Designing a Nanobody Against Archaeal Translation Initiation Factor 1A

A surface that mixes positive charges with exposed aromatic rings poses two chemical problems. Its lysines and arginines need water or polar partners, while its rings favor nonpolar cover. Archaeal translation initiation factor 1A presents such a site to the nanobody considered here.

Target sequence: MKIRIPKEGEILGEVIGMMGGSRVQVKCSDGKERLCRIPGNIRRFIWVREGDVVVVEPWEIDGDRKGDVKWRYTKVQADWLRRKGYYKD

Starting nanobody: QLQLVESGGGLVQAGGSMRLSCAASGSDDIHAEGWHRQAPGKQRELVAAINDDETRYDDSVKGRFTISRDNTKNTVYLQMNSLKVEDTAVYYCARLDPYDPDYDYWGQGTQVTVSS

All structures are computed rather than measured, as is each verdict on whether an edit strengthens, weakens or maintains binding. Numbering is sequential along each chain, with no antibody scheme. Residues belong to the binder unless marked as the target's, and the parent is the best design so far.

1. The edits p.Asn51Leu and p.Leu96Ile alter the binding loops CDR2 and CDR3. Asn51 hydrogen-bonds to the backbone of target Phe45, and Leu96 rests against target Ile42, Phe45, Ile46 and Trp71. The variant is predicted to bind more tightly. Leu51 meets target Trp71, Arg72 and Thr74, Ile96 touches target Asn41, Phe45 and Trp71, and framework His36 gains a hydrogen bond to the backbone of target Arg44. Better nonpolar cover of the tryptophan may explain the joint gain. Both edits carry forward.

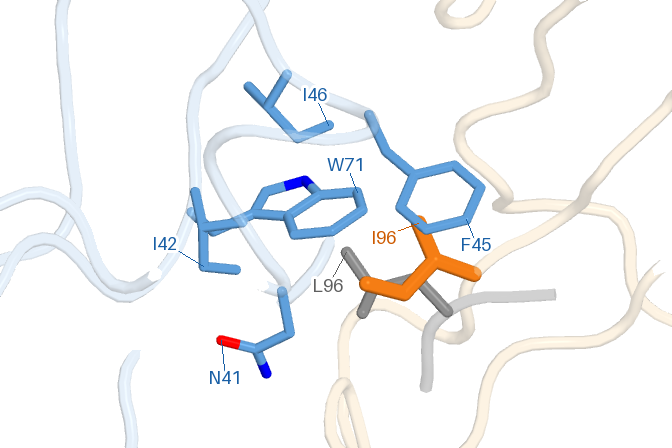
The edit p.Leu96Ile, with the old side chain gray, the new one orange, and target Asn41, Ile42, Phe45, Ile46 and Trp71 blue. In every panel, a dashed line is a polar contact in that particular model; the discussion ignores those that don't recur across predictions.

2. In CDR2, p.Arg56Asp and p.Asp58Tyr replace two residues lying against target Trp47. Arg56 also hydrogen-bonds to that residue's backbone and forms a salt bridge with target Asp52, close to target Arg49 and Arg72. The pair is predicted to be strongly deleterious, and no reliable binding arrangement emerges. Despite the positive charges nearby, an acid at position 56 may sacrifice too many interactions.

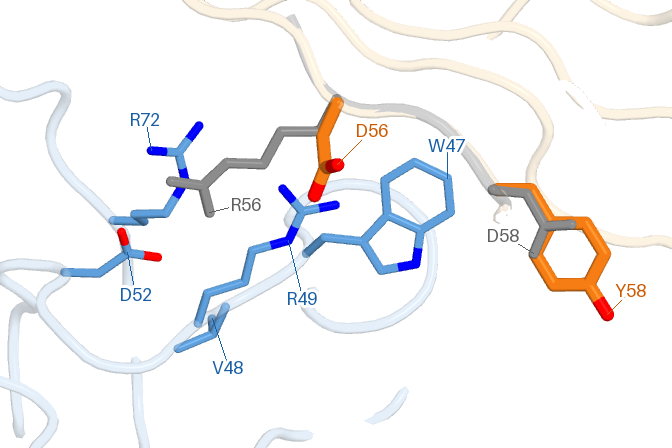
The edits p.Arg56Asp and p.Asp58Tyr, overlaid on the parent's pose, near target Trp47, Arg49, Asp52 and Arg72.

3. Next come p.Asp53Gln and p.Glu54Asp, also in CDR2. Asp53 hydrogen-bonds to target Thr74, while Glu54 pairs with target Arg72 and bonds to the backbone of target Lys75. Predicted binding is much weaker, with the nanobody's placement uncertain. These polar links may depend on exact side-chain length.

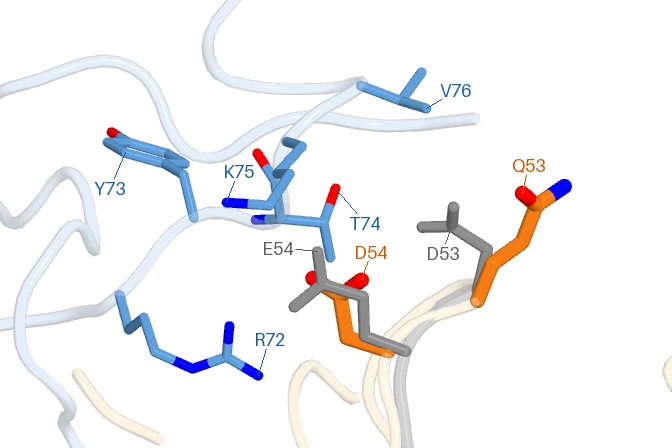
The edits p.Asp53Gln and p.Glu54Asp, overlaid on the parent's pose, beside target Arg72 through Val76.

4. This variant combines p.Ile30Gly and p.His31Tyr in CDR1 with p.Pro98Val and p.Pro101Leu in CDR3. The CDR1 residues lack persistent contacts; Pro98 touches target Arg4 and Trp71, and Pro101 touches target Asn41 and Ile42. The set is predicted to be beneficial. Leu101 joins Val98 on target Trp71, and framework Leu46 and Trp106 reach target Arg44. Removing the prolines may let CDR3 settle around the tryptophan, though no edit is isolated. All four enter the parent.

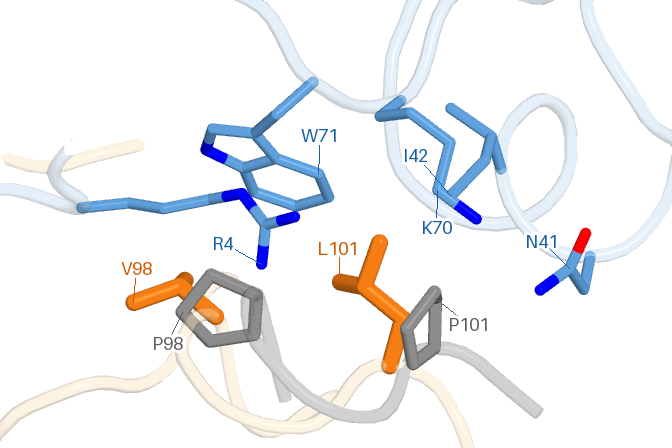
The edits p.Pro101Leu and p.Pro98Val with target Arg4, Asn41, Ile42 and Trp71.

5. The edits p.Tyr57Phe and p.Asp104Asn remove a CDR2 hydroxyl and a CDR3 charge. Tyr57 grazes target Trp47 and Arg49, and Asp104 lies against target Phe45. The change is predicted to be neutral, so the parent stays. Both replacements keep those contacts, consistent with their similar shapes, although Leu46 and Trp106 leave target Arg44.

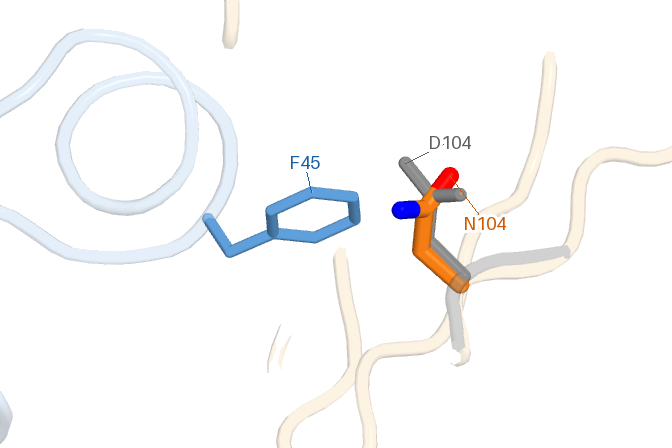
The edit p.Asp104Asn beside target Phe45.

6. Here p.Glu54Gln and p.Arg56Lys accompany p.Ala94Gly and p.Asp104Thr. Glu54 and Arg56 form salt bridges with target Arg72 and Asp52, respectively, while Ala94 and Asp104 of CDR3 touch target Phe45. The variant is predicted to bind far more weakly and yields no dependable complex. Losing glutamate's charge and arginine's flat, hydrogen-bonding tip could contribute, as could poorer packing.

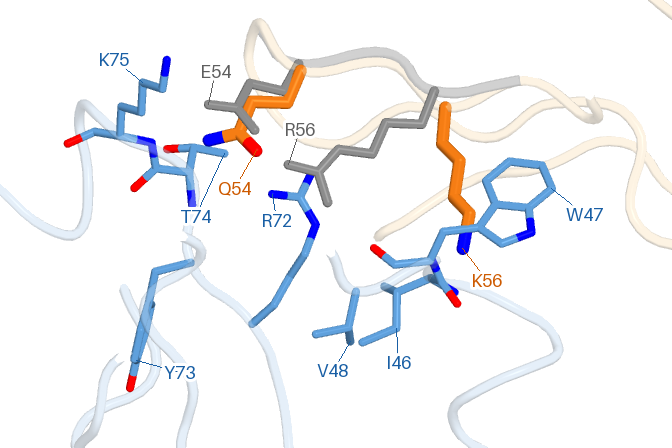
The edits p.Arg56Lys and p.Glu54Gln, overlaid on the parent's pose, near target Trp47, Arg72 and Thr74.

7. Now p.Tyr57Phe is paired with p.Ile96Ser. Tyr57 sits at the interface's margin, whereas Ile96 contacts target Phe45 and Trp71. A strongly deleterious effect is predicted, without a trustworthy pose. Since Phe57 appears tolerated in variant 5, the likelier cause is a small polar serine where two rings need cover.

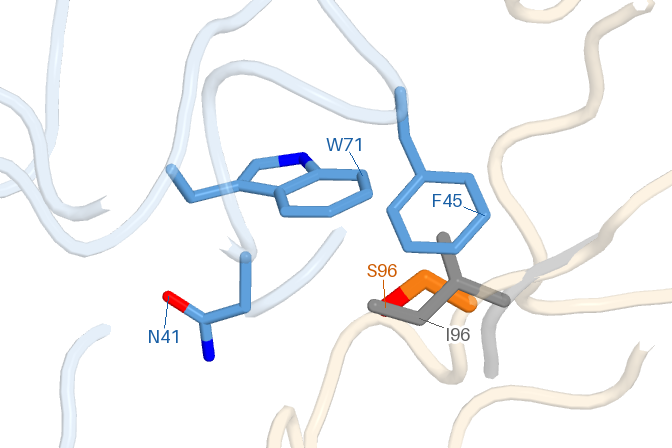
The edit p.Ile96Ser among target Asn41, Phe45 and Trp71.

8. The edits p.Ala94Ser and p.Asp104Leu change two CDR3 neighbors of target Phe45. Binding is predicted to weaken greatly. Leu104 still meets that ring, but Ser94 only brushes it, and Trp106 loses target Arg44 and Phe45. Although Ala32 and His36 gain contact with the ring, the rearranged packing apparently suits it less well.

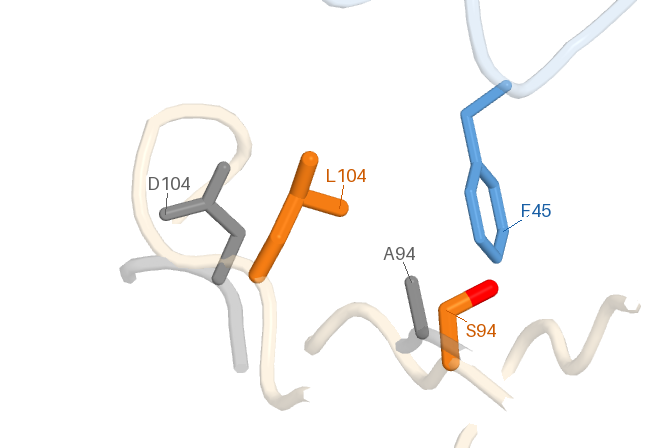
The edits p.Asp104Leu and p.Ala94Ser around target Phe45.

9. In CDR3, p.Tyr99Phe comes with p.Leu101Pro. Tyr99 lies along target Lys2 and Arg4, and Leu101 against target Trp71. This variant is predicted to bind more weakly. Phe99 keeps the same partners, and Pro101 adds target Asn41 and Ile42, but Val98 loses its backbone hydrogen bond to target Arg4 and Leu51 leaves target Trp71. Proline may constrain the loop unfavorably.

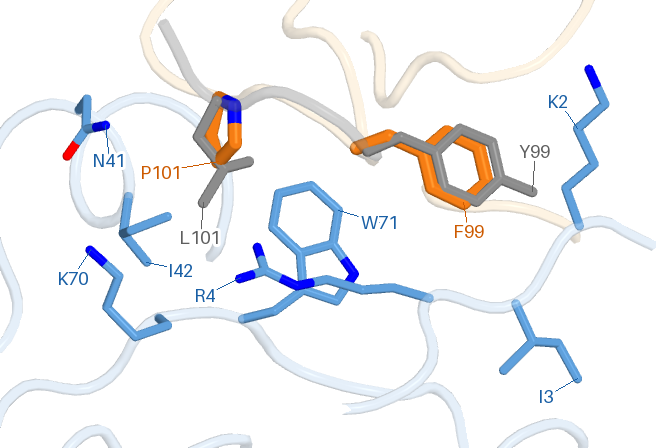
The edits p.Leu101Pro and p.Tyr99Phe with target Lys2, Arg4, Asn41, Ile42 and Trp71.

10. The same p.Tyr99Phe and p.Leu101Pro now join p.Leu51Asn and p.Ile96Leu. In the parent, Leu51, Ile96 and Leu101 all touch target Trp71, and Tyr99 touches target Lys2 and Arg4. The combination is predicted to be strongly deleterious, and its binding geometry is unresolved. The steeper decline than in variant 9 supports the value of Leu51 and Ile96 as a pair.

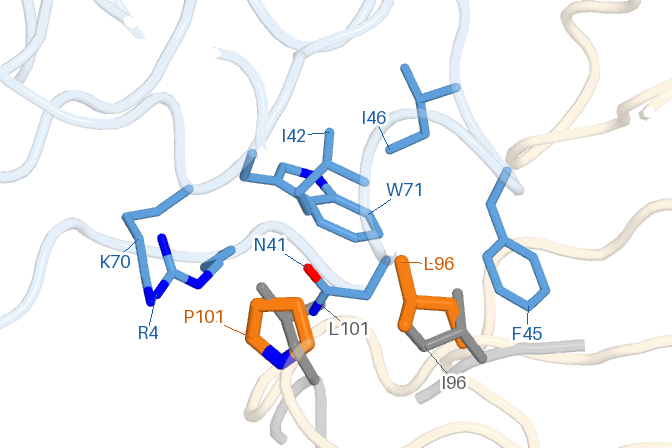
The edits p.Leu101Pro and p.Ile96Leu near target Ile42, Phe45 and Trp71.

11. This variant carries p.Asp29Glu, p.Leu51Trp, p.Asp52Gln and p.Arg56Tyr. Asp29 of CDR1 skims target Lys2, Leu51 contacts target Trp71, Arg72 and Thr74, binder Asp52 hydrogen-bonds to target Gln77, and Arg56 pairs with target Asp52. Much weaker binding is predicted, with no credible docking. Two bulky rings may crowd CDR2 while its salt bridge at position 56 disappears.

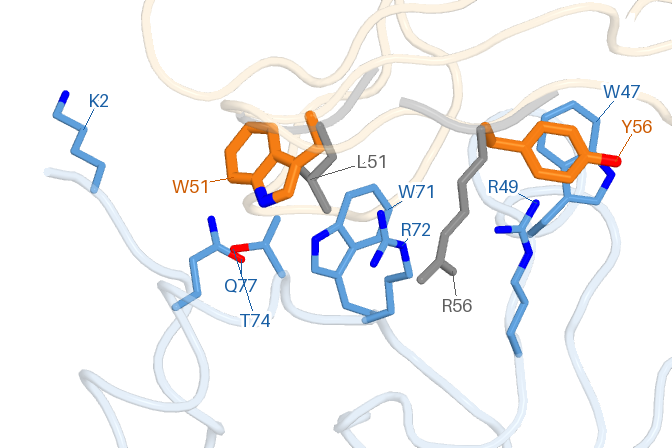
The edits p.Arg56Tyr and p.Leu51Trp, overlaid on the parent's pose, near target Trp47, Trp71 and Arg72.

12. The edits p.Tyr99Leu and p.Asp104Asn replace a tyrosine touching target Lys2 and Arg4 and an aspartate touching target Phe45. The variant is predicted to bind more tightly, and both edits are kept. Leu99 retains only target Lys2, Asn104 stays on target Phe45, and Val98 loses its hydrogen bond to target Arg4. The contacts do not explain the gain. Asn104 brings no evident benefit in variant 5, which suggests Leu99 or the combination matters.

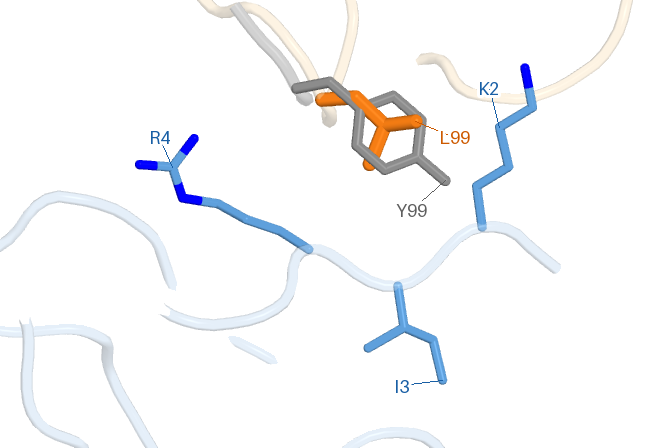
The edit p.Tyr99Leu beside target Lys2, Ile3 and Arg4.

13. CDR3 receives p.Ile96Leu, p.Val98Pro, p.Leu99Phe and p.Asn104Asp, replacing residues that together cover target Lys2, Phe45 and Trp71. The predicted effect is strongly deleterious. Those partners remain covered, and Phe99 adds target Ile3 and Arg4, but binder Asp52 loses its hydrogen bond to target Gln77. Altered branching and a stiffer backbone may worsen the fit despite the extra contacts.

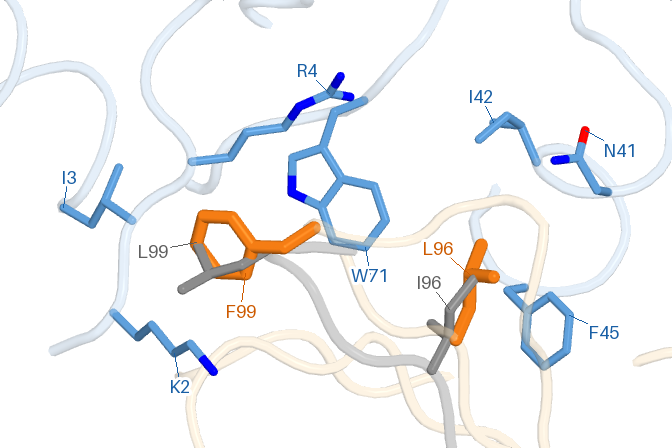
The edits p.Leu99Phe and p.Ile96Leu with target Lys2, Arg4, Phe45 and Trp71.

14. Here p.Gly30Ala accompanies p.Arg56Trp. Gly30 scarcely reaches target Lys2, whereas Arg56 engages target Trp47, Arg49, Asp52 and Arg72. The variant is predicted to bind far more weakly, and the nanobody shifts. Ala30 has no lasting contact, and Trp56 keeps only packing against target Trp47. An aromatic ring seemingly cannot replace arginine's polar anchoring.

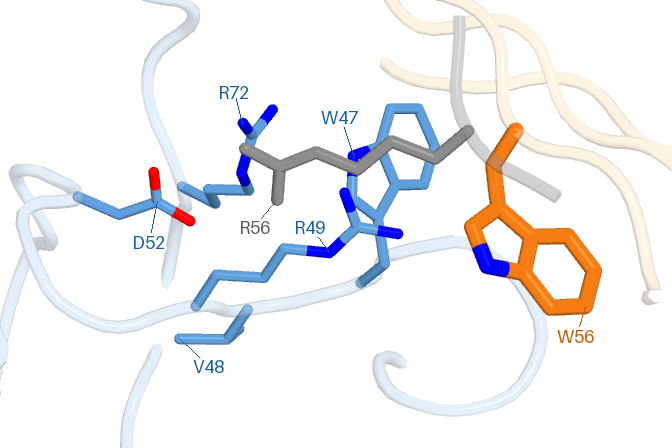
The edit p.Arg56Trp among target Trp47, Arg49, Asp52 and Arg72.

15. The edits are p.Leu51Asn, p.Leu99Tyr, p.Leu101Pro and p.Asn104Glu. Leu51 rests on target Arg72 and Thr74, and the others touch target Lys2, Trp71 and Phe45, respectively. Predicted binding falls sharply, leaving no well-defined complex. Removing three leucines plausibly strips nonpolar packing from both loops.

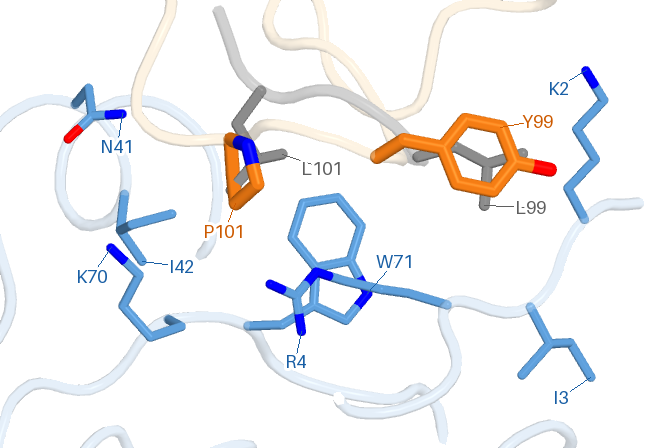
The edits p.Leu101Pro and p.Leu99Tyr near target Lys2, Arg4, Ile42 and Trp71.

16. This variant combines p.Glu33Asp with p.Leu99Tyr, p.Leu101Pro and p.Asn104Glu. Glu33 in CDR1 has no stable target partner; the others touch target Lys2, Trp71 and Phe45. The set is predicted to be deleterious. Tyr99 gains hydrogen bonds to target Ile3 and Lys7, and Glu104 a salt bridge with target Arg44, while Pro101 trades target Trp71 for target Asn41 and Ile42. The new polar links may not repay the cost of shedding water. The milder loss than in variant 15 suggests that keeping Leu51 helps.

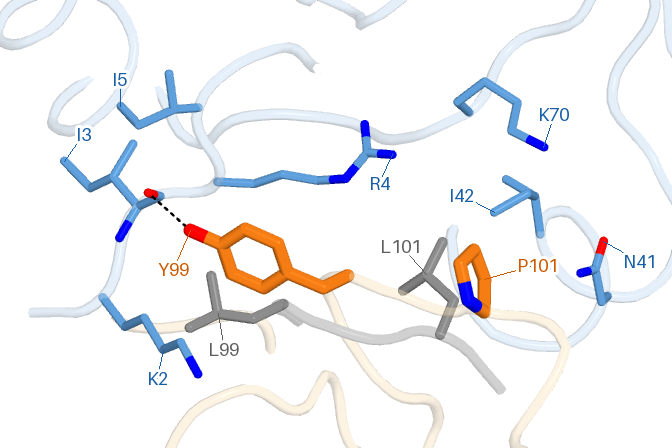
The edits p.Leu99Tyr and p.Leu101Pro with target Lys2, Ile3, Arg4, Asn41 and Ile42.

The best design overall is variant 12, which has a confidently modelled interface and is predicted to bind far more tightly than the starting nanobody. It carries p.Ile30Gly, p.His31Tyr, p.Asn51Leu, p.Leu96Ile, p.Pro98Val, p.Tyr99Leu, p.Pro101Leu and p.Asp104Asn.

Final sequence: QLQLVESGGGLVQAGGSMRLSCAASGSDDGYAEGWHRQAPGKQRELVAAILDDETRYDDSVKGRFTISRDNTKNTVYLQMNSLKVEDTAVYYCARIDVLDLDYNYWGQGTQVTVSS

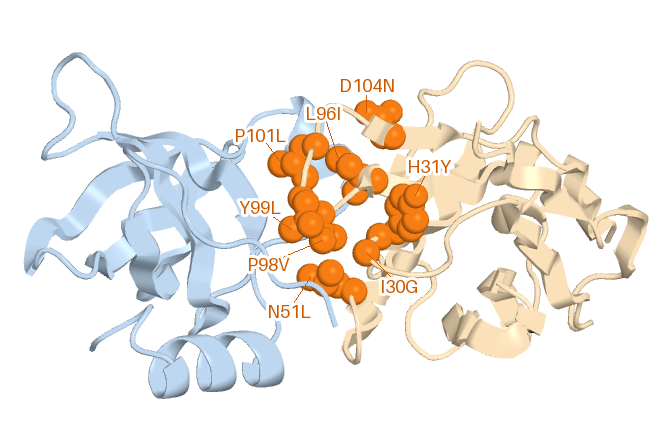
The whole final complex, with the target pale blue, the binder pale orange, and side chains that differ from the start as orange spheres.

Against this target, the predictions favor aliphatic contacts from CDR3: Ile96 on target Phe45 and Trp71, Val98 and Leu101 on that same tryptophan, and Leu99 beside target Lys2. Asn104 and framework Leu46 and Trp106 further cover target Phe45. In CDR2, they favor a medium-sized nonpolar Leu51 amid well-placed polar groups. Binder Asp52 and Asp53 hydrogen-bond to target Gln77 and Thr74, Glu54 pairs with target Arg72, and Arg56 spans target Trp47 and Asp52.

Because the edits come in groups, lessons about single positions remain inferences. Every variant that replaces Arg56 or restores proline at position 98 or 101 is predicted to bind more weakly. The predictions also discourage altering Glu54 or Ala94, putting a polar side chain at position 51 or 96, and choosing a design merely because it adds contacts.